# Designing a minibinder against a Campylobacter DUF4209 protein

The target is a DUF4209 domain-containing protein from Campylobacter.

Target sequence: MAVDGSILPAFLQILKKHRVSMRFIYDICRNSSAVPAGRADIWAQGLYYVFDRDFLVSSHLLIPQIEHLTRILLQQEKIPTTTIDENGVESEKSINSLLQEPKIYKLLGRDLTEELKFLLTEPMGLNYRNKICHGLVSESPNYADIYIWWLCLRLTVNNCVSFENAC

Starting binder: MDFDPDNPTALETGARVDYYVQQGDKEKALEALERYAEKNPDDEIDLFMLELLADHMGIDFEVN

A model of the two together, with the target as the first chain:
């Protein structure tokens, strides 16, 4: 996950000095190894709408994409992402279970993994995944919305192999 | 998650800011942000996120 010579500081300077476009965000997403194939448009929308101050749209788009990314990373390591009950019924593991897999710390890094657990799944943390799924989130943005966006932005930009060339 | 009450992470700081704002205490929220910035002056990346949070919460917080 981590890459030497992170481009995030240069990206922050662009954000401070310029109004970014949807096209710019999309190009970052489609050139990022953190964004699974076929998901660049959803990721770009989730990242972009914060700049129109729409953190609710951002978090509602990005939280499912974080779960999807976690599944893909584990599947690439041949780690099961489903369970099968005694009747042969297959179901998807919850994000809680996915984040408990030991390999996830290597795939996402310890810091990002612990942040996601705190934000989305831990009862003593924000438990934000549950709140969204039960419709308990108000229209006003809160800290979890902003931090989820920030996590996704860092992840996307830090894994963009051609960001410097595109600029 | 490991807590260090003497040097909270950016995530922990943001959660405290949110809590203080919900209690109507923007002064304590600002103090938490300033403490983080004092102990982490070179953390440009997470300080940018905390500035954005402060702006959305109506707190006049500036880095550097």
């Amino acid at each position: 996950m981590a890459v030497d010579g992170s481009i995030l500081p240069a990206f922050l300077q662009i954000l401070k000095k310029h109004r970014v476009s949807m096209r710019f965000i999309y190009d970052i997403c489609r050139n990022s190894s953190a964004v699974p194939a076929g998901r660049a448009d959803i990721w770009a929308q989730g990242l972009y709408y914060v700049f129109d101050r729409d953190f609710l749209v951002s978090s509602h788009l990005l939280i499912p994409q974080i779960e999807h990314l976690t599944r893909i990373l584990l599947q690439q390591e041949k780690i099961p992402t489903t369970t099968i009950d005694e009747n042969g019924v297959e179901s998807e593991k919850s994000i809680n279970s996915l984040l408990q897999e030991p390999k996830i710390y290597k795939l996402l890094g310890r810091d990002l993994t612990e942040e996601l657990k705190f934000l989305l799944t831990e009862p003593m943390g924000l438990n934000y995944r549950n709140k969204i799924c039960h419709g308990l989130v108000s229209e006003s943005p809160n800290y979890a919305d902003i931090y989820i966006w920030w996590l996704c932005l860092r992840l996307t930009v830090n894994n963009c192999v051609s960001f410097e060339n595109a600029c | 998650m490991d807590f260090d009450p003497d040097n909270p992470t950016a995530l922990e700081t943001g959660a405290r800011v949110d809590y203080y704002v919900q209690q109507g205490d923007k002064e304590k929220a600002l103090e938490a942000l300033e403490r983080y910035a004092e102990k982490n002056p070179d953390d440009e990346i997470d300080l940018f996120m905390l500035e954005l949070l402060a702006d959305h919460m109506g707190i006049d917080f500036e880095v550097n």

All structures and binding outcomes here are computed predictions, not measurements.

## The binder's N-terminus and helices 1 and 3

Step 1. What do M1→F, in the binder's N-terminal loop, and F48→L, in helix 3, do? The baseline, meaning the best design so far, is the starting binder, which has no reliable placement on the target.

Prediction: Affinity is essentially unchanged. The placement remains uncertain, so no contacts can be assigned and the baseline stays.

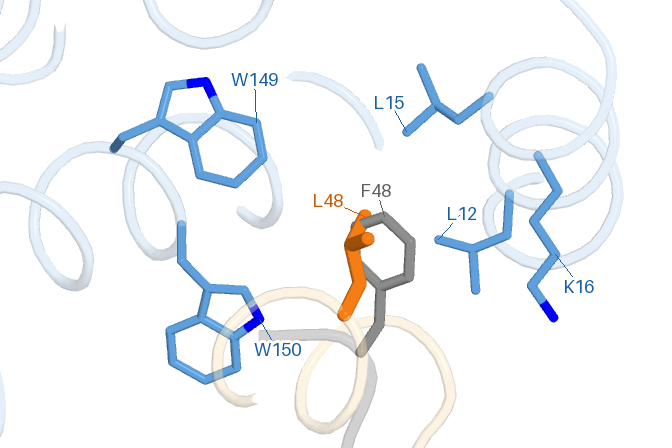
Binder F48→L with target L12, L15, K16, W149 and W150; close-ups show the old side chain in gray, the new in orange and target residues in blue. Here and below, any dashes link polar atoms that lie close in one sampled model; the description keeps to bonds found in a majority of the models.

Step 2. What about M1→Y with M57→L, in helix 3? Neither methionine has a known partner.

Prediction: The binder is expected to be about as strong as before. It still has no defined position, and neither substitution is kept.

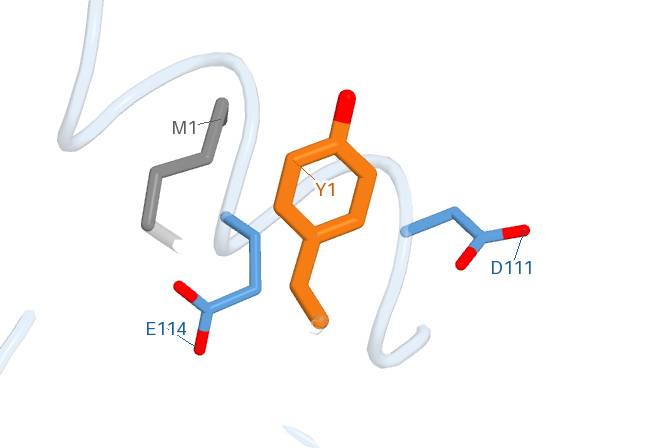
Binder M1→Y with target D111 and E114, the old binder overlaid on the new pose.

Step 3. How does M1→F fare with F48→E, which trades a ring of unknown contacts for a negative charge?

Prediction: Affinity again hardly moves, and the pair is dropped. Without a credible complex, this says little about what position 48 prefers.

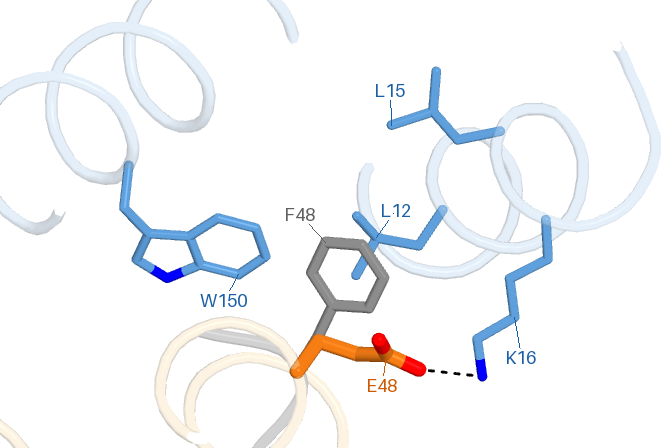
Binder F48→E with target L12, L15, K16 and W150.

Step 4. What follows from L11→A in helix 1 and L52→Y in helix 3? One leucine shrinks and the other becomes aromatic; neither has established contacts.

Prediction: No appreciable change in affinity is expected. The binding mode is still unresolved, and both leucines stay.

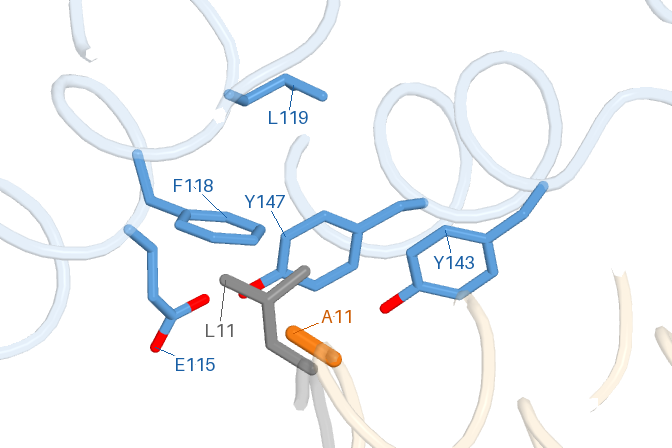
Binder L11→A with target E115, F118, L119, Y143 and Y147.

Step 5. What do F48→Y and L53→M do, adding a hydroxyl and a more flexible chain to helix 3? The old residues' partners are unknown.

Prediction: The complex is neither stabilized nor destabilized to any clear degree. Its geometry remains uncertain, and the baseline holds.

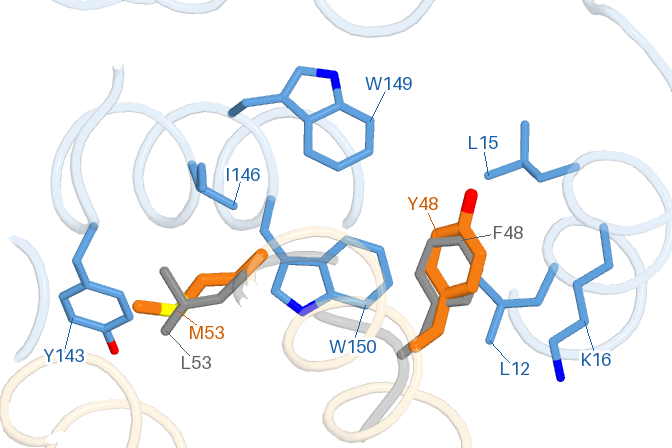
Binder F48→Y and L53→M with target L12, L15, K16, Y143, I146, W149 and W150.

Step 6. What about M49→F and H56→F, which put phenyl rings two turns apart on helix 3? Neither old residue has an assigned contact.

Prediction: Affinity increases sharply, and this design becomes the baseline. The binder now has a well-defined position. F49 lies against target Y143, Y147 and W150, while F56 meets target V50, R53, F55 and I146. Broad, rigid rings probably suit this largely aromatic and hydrophobic surface, anchoring one face of the helix. How the credit divides between them is unknown.

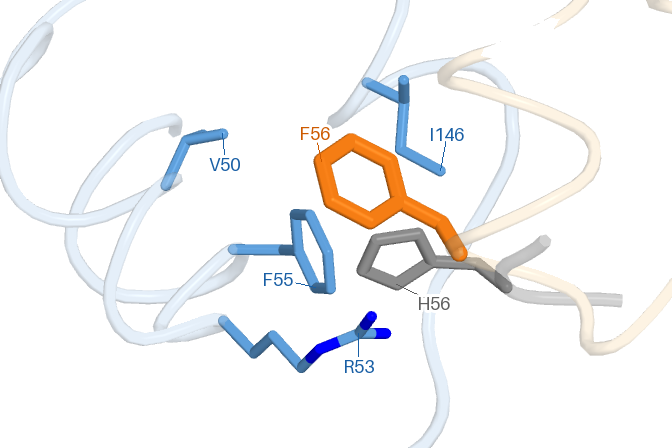
Binder H56→F with target V50, R53, F55 and I146.

## Around target F118, Y143 and W150

Step 7. What happens with E12→M in helix 1 and A37→L in helix 2? Neither old residue touches the target consistently.

Prediction: The design is expected to bind more tightly, and both substitutions join the baseline. M12 rests against target F118, and binder E51 gains a salt bridge to target K16. Methionine is plausibly a better neighbor for an aromatic ring than a charged glutamate. L37 stays clear of the target, though it could contribute through the binder's fold.

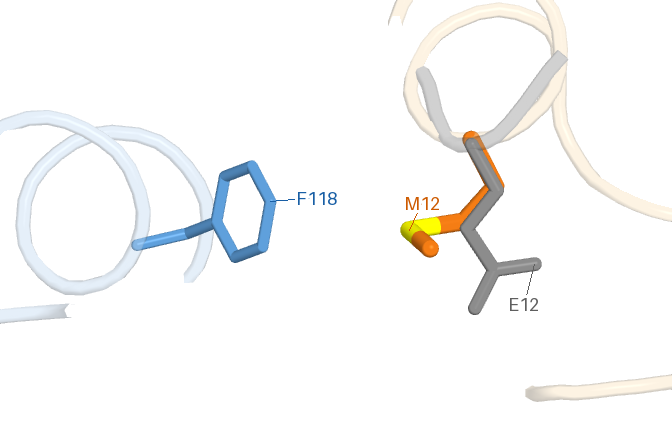
Binder E12→M with target F118.

Step 8. What do L11→K and G14→S do in helix 1? L11 nestles among target E115, F118, Y143 and Y147, and its backbone hydrogen-bonds to Y143. G14 only grazes that tyrosine.

Prediction: Affinity decreases, so the baseline stands. S14 contacts target Y143 and hydrogen-bonds to it, but K11 has no lasting partner. Binder M12 loses target F118, and binder A15 and F49 lose target Y143. A charge in place of a leucine surrounded by rings likely costs more than the new hydrogen bond repays.

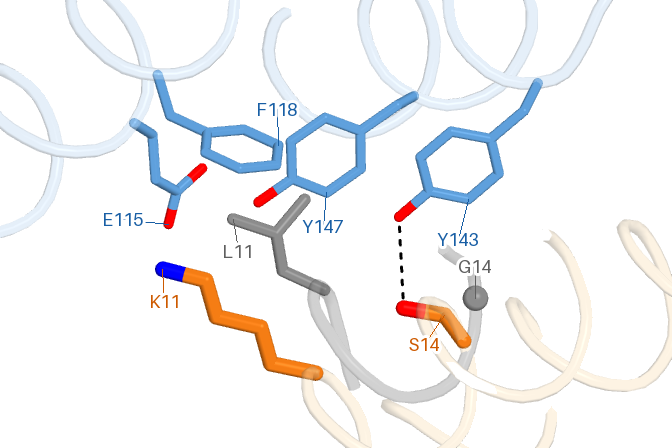
Binder L11→K and G14→S with target E115, F118, Y143 and Y147.

Step 9. How do A15→T in helix 1 and I45→M in helix 3 fare? A15 sits against target Y143, and I45 against target L8, P9, L12 and W150.

Prediction: This is expected to be a much weaker binder, and it is discarded. T15 only brushes target Y143, and M45 loses target P9. The binder's M12 contact with target F118 and its E51 salt bridge also vanish. Flexible methionine may fill the site less snugly than isoleucine, while threonine may crowd a spot suited to alanine.

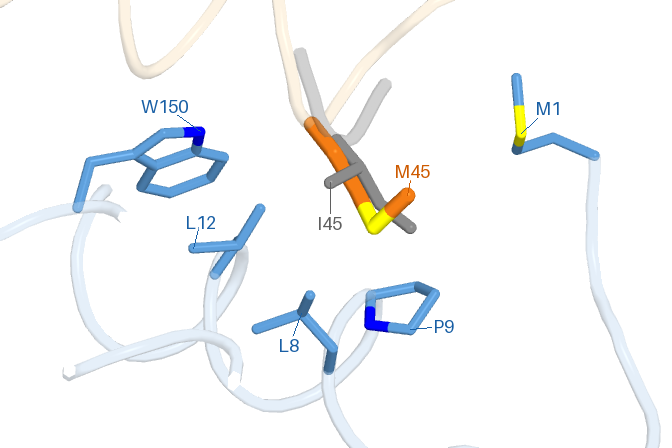
Binder I45→M with target L8, P9, L12 and W150.

Step 10. What about A15→I with F56→M? A15 touches target Y143, and in the current baseline F56 lies against target F55, P141 and I146.

Prediction: The pair is expected to reduce affinity and is not kept. I15 reaches target F118 and M124 as well as Y143, but binder M12 loses F118. M56 keeps target F55 and I146 and exchanges P141 for R53. More contacts need not mean a better fit: isoleucine may displace its neighbor, and methionine lacks the ring's flat face.

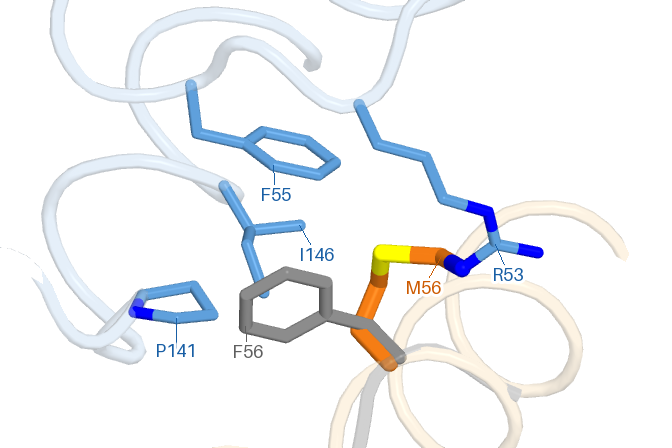
Binder F56→M with target R53, F55, P141 and I146.

Step 11. What does I45→M do alongside M1→E? M1 touches target E114, and I45 occupies its site by target L8, P9, L12 and W150.

Prediction: The complex is strongly destabilized, and the baseline is retained. E1 merely skims target R110, and M45 again loses target P9. Binder F48 loses target L15, and the E51 salt bridge breaks. Two large predicted losses now share M45, which casts suspicion on it, although placing glutamate near the acidic target E114 could also hurt.

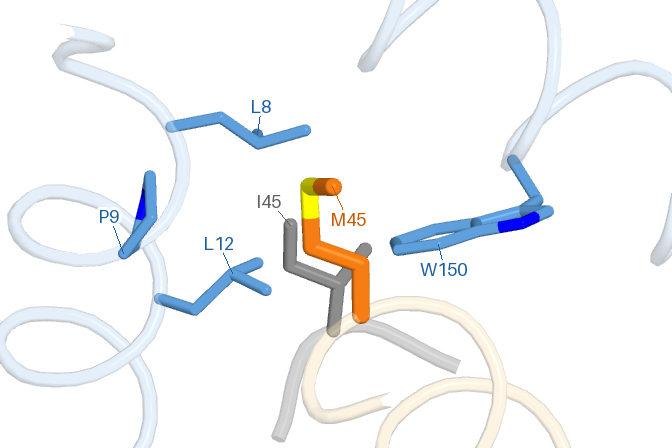
Binder I45→M with target L8, P9, L12 and W150.

Step 12. What follows from I45→F and L53→R? I45 contacts target L8, P9, L12 and W150, while L53 leans on target Y143 and I146.

Prediction: Affinity decreases steeply, and both are rejected. The binder can no longer be placed reliably, so there are no new contacts to interpret. The ring may be too bulky at 45, or arginine's charge may be unwelcome on the nonpolar surface facing 53.

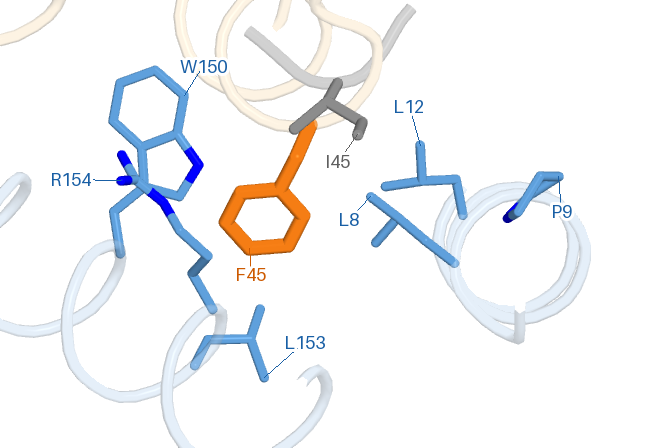
Binder I45→F with target L8, P9, L12, W150, L153 and R154.

Step 13. How do F49→L and L53→M fare? F49 spans target Y143, I146, Y147 and W150, and L53 shares Y143 and I146 with it.

Prediction: The design is expected to bind more weakly, leaving the baseline in place. M53 keeps leucine's partners, but L49 retains only target Y147 and W150, and binder I45 loses target L12. Target Y143 gains a contact with binder M57 and a hydrogen bond to the backbone of binder A10. The smaller footprint at 49 is the likelier cause, suggesting that the site favors a full ring.

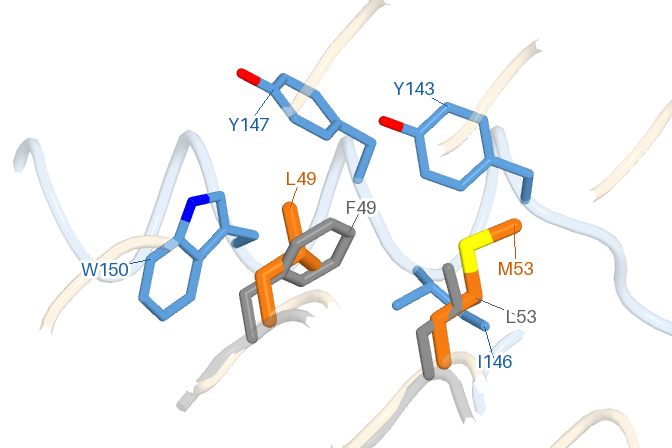
Binder F49→L and L53→M with target Y143, I146, Y147 and W150.

Step 14. What happens when two aspartates are replaced, through D18→W and D46→R? D18, in helix 1, rests against target Y143. D46, in helix 3, makes only glancing contact with target W150.

Prediction: Affinity decreases greatly, and the aspartates stay. W18 spreads over target P141, N142 and Y143, while binder M12 loses target F118. R46 lands near target R154, bringing positive charges together. That repulsion is a plausible cause, but the bulky tryptophan may also shift helix 1.

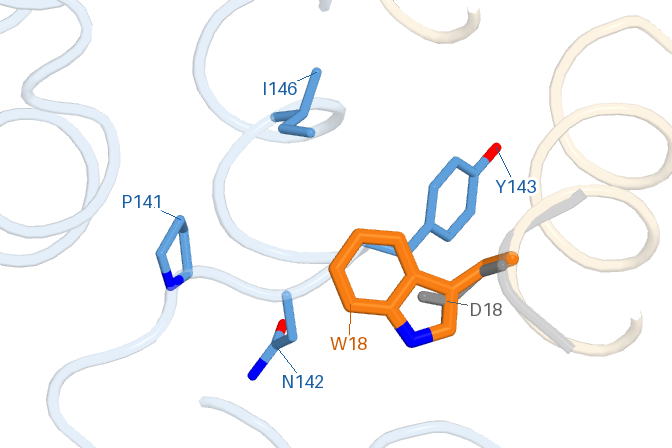
Binder D18→W with target P141, N142, Y143 and I146.

## Around target W149 and the P141–N142 loop

Step 15. What do I45→V and F48→W do? I45 touches target L8, P9, L12 and W150, and F48 touches target L12, L15, K16 and W150.

Prediction: Affinity stays about level, so the baseline is unchanged. V45 preserves all of isoleucine's partners. W48 exchanges target K16 for W149 and hydrogen-bonds to the backbone of target L12. Valine branches close to the backbone, as isoleucine does and methionine and phenylalanine do not, so that shape may be what position 45 needs. Opposing effects of the two substitutions could also cancel.

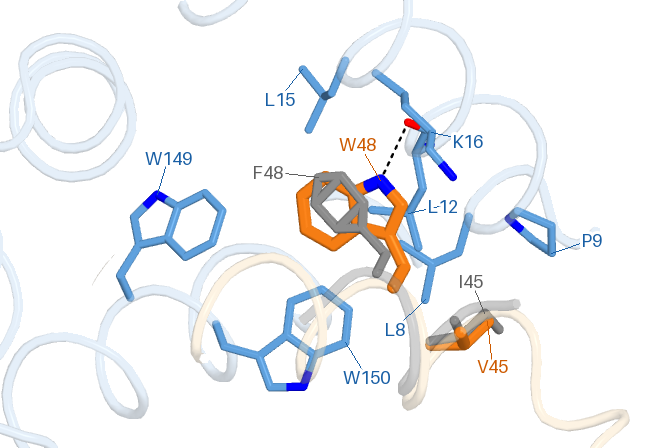
Binder F48→W and I45→V with target L8, P9, L12, L15, K16, W149 and W150.

Step 16. What about D46→E and L52→M? D46 sits at the fringe of target W150, and L52 against target W149.

Prediction: The binder is expected to hold about as tightly as the baseline, which remains. E46 is just as peripheral, and M52 contacts target F51 instead of W149. Binder F56 picks up target V50, and binder M57 picks up target Y143. Keeping a negative charge at 46 and a fairly long hydrophobic chain at 52 probably explains the tolerance.

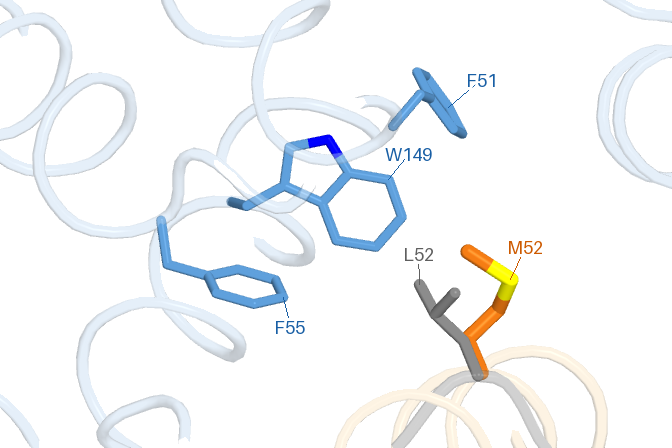
Binder L52→M with target F51, F55 and W149.

Step 17. How do N7→K, in the N-terminal loop, and M57→F, in helix 3, fare? N7 has no consistent target partner, and M57 only brushes target I146.

Prediction: The pair is expected to enhance affinity and enters the baseline, yet neither new residue touches the target consistently. Binder M1 gains target F118, and binder D18 gains target N142 and a hydrogen bond to the backbone of Y143. Meanwhile, binder L11 loses its backbone hydrogen bond, F49 loses target Y143, and L53 loses target I146. The binder may have settled slightly differently, but the contacts do not clearly explain the gain.

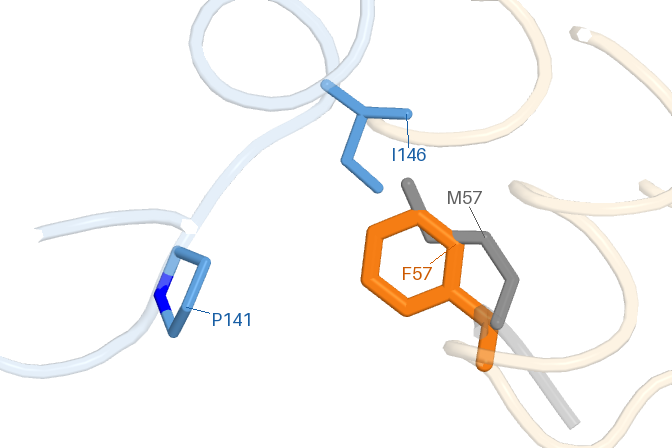
Binder M57→F with target P141 and I146.

Step 18. What follows from D18→E and L52→V, one a carbon longer and the other a carbon shorter? D18 touches target N142 and Y143 and hydrogen-bonds to the latter's backbone. L52 now meets target F55, I146 and W149.

Prediction: The design is expected to bind far more weakly and is set aside. E18 keeps the hydrogen bond but loses target N142, and V52 scarcely reaches target W149. The binder's L11, F49 and L53 recover the interactions lost in step 17, but L11 loses target L119 and F48 loses target W149. Valine is probably too short for a site that accepts leucine or methionine, though E18 may share the blame.

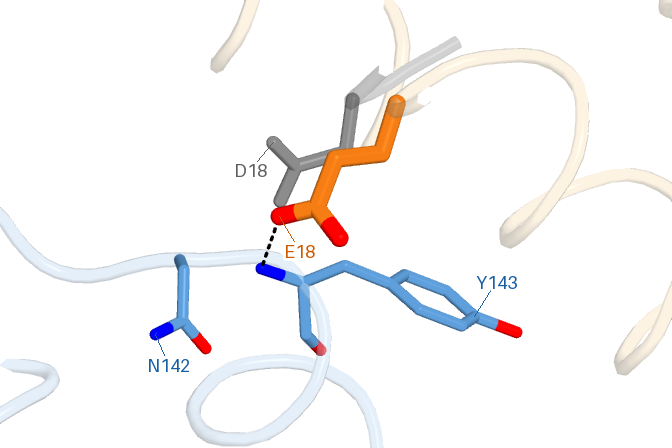
Binder D18→E with target N142 and Y143.

## The whole interface

The best design comes from step 17 and carries N7→K, E12→M, A37→L, M49→F, H56→F and M57→F. It has a confidently modelled interface and is predicted to bind far more tightly than the starting binder.

Final binder: MDFDPDKPTALMTGARVDYYVQQGDKEKALEALERYLEKNPDDEIDLFFLELLADFFGIDFEVN

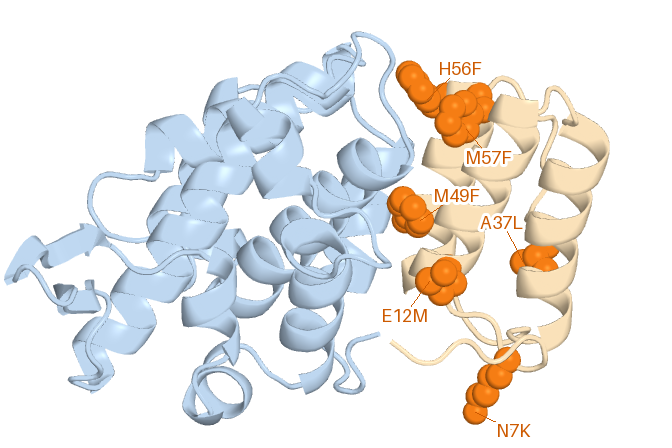
The final complex, with the target in pale blue, the binder in pale orange and side chains that differ from the start as orange spheres.

The predictions favor a hydrophobic face on binder helix 3, with phenylalanines at 49 and 56. F49 meets target I146, Y147 and W150, and F56 meets target F55, P141 and I146. Around them, the favored residues are isoleucine or valine at 45, by target L8 and P9; an aromatic at 48, by target L12, L15 and W150; leucine or methionine at 52, near target F55 and W149; and leucine at 53, against target Y143.

On binder helix 1, they favor leucine at 11 among target F118, Y143 and Y147, methionine at 12 beside target F118, and a small alanine at 15. Binder aspartates supply the polar contacts: D18 hydrogen-bonds to the backbone of target Y143, D46 hydrogen-bonds to target W150, and D55 forms a salt bridge with target R53.

Since substitutions came in pairs, individual preferences are inferences. With that caveat, the predictions argue against positive charge at binder positions 11, 46 and 53, larger residues at 15 and 18, methionine or phenylalanine at 45, a short side chain at 52, and giving up either ring at 49 or 56.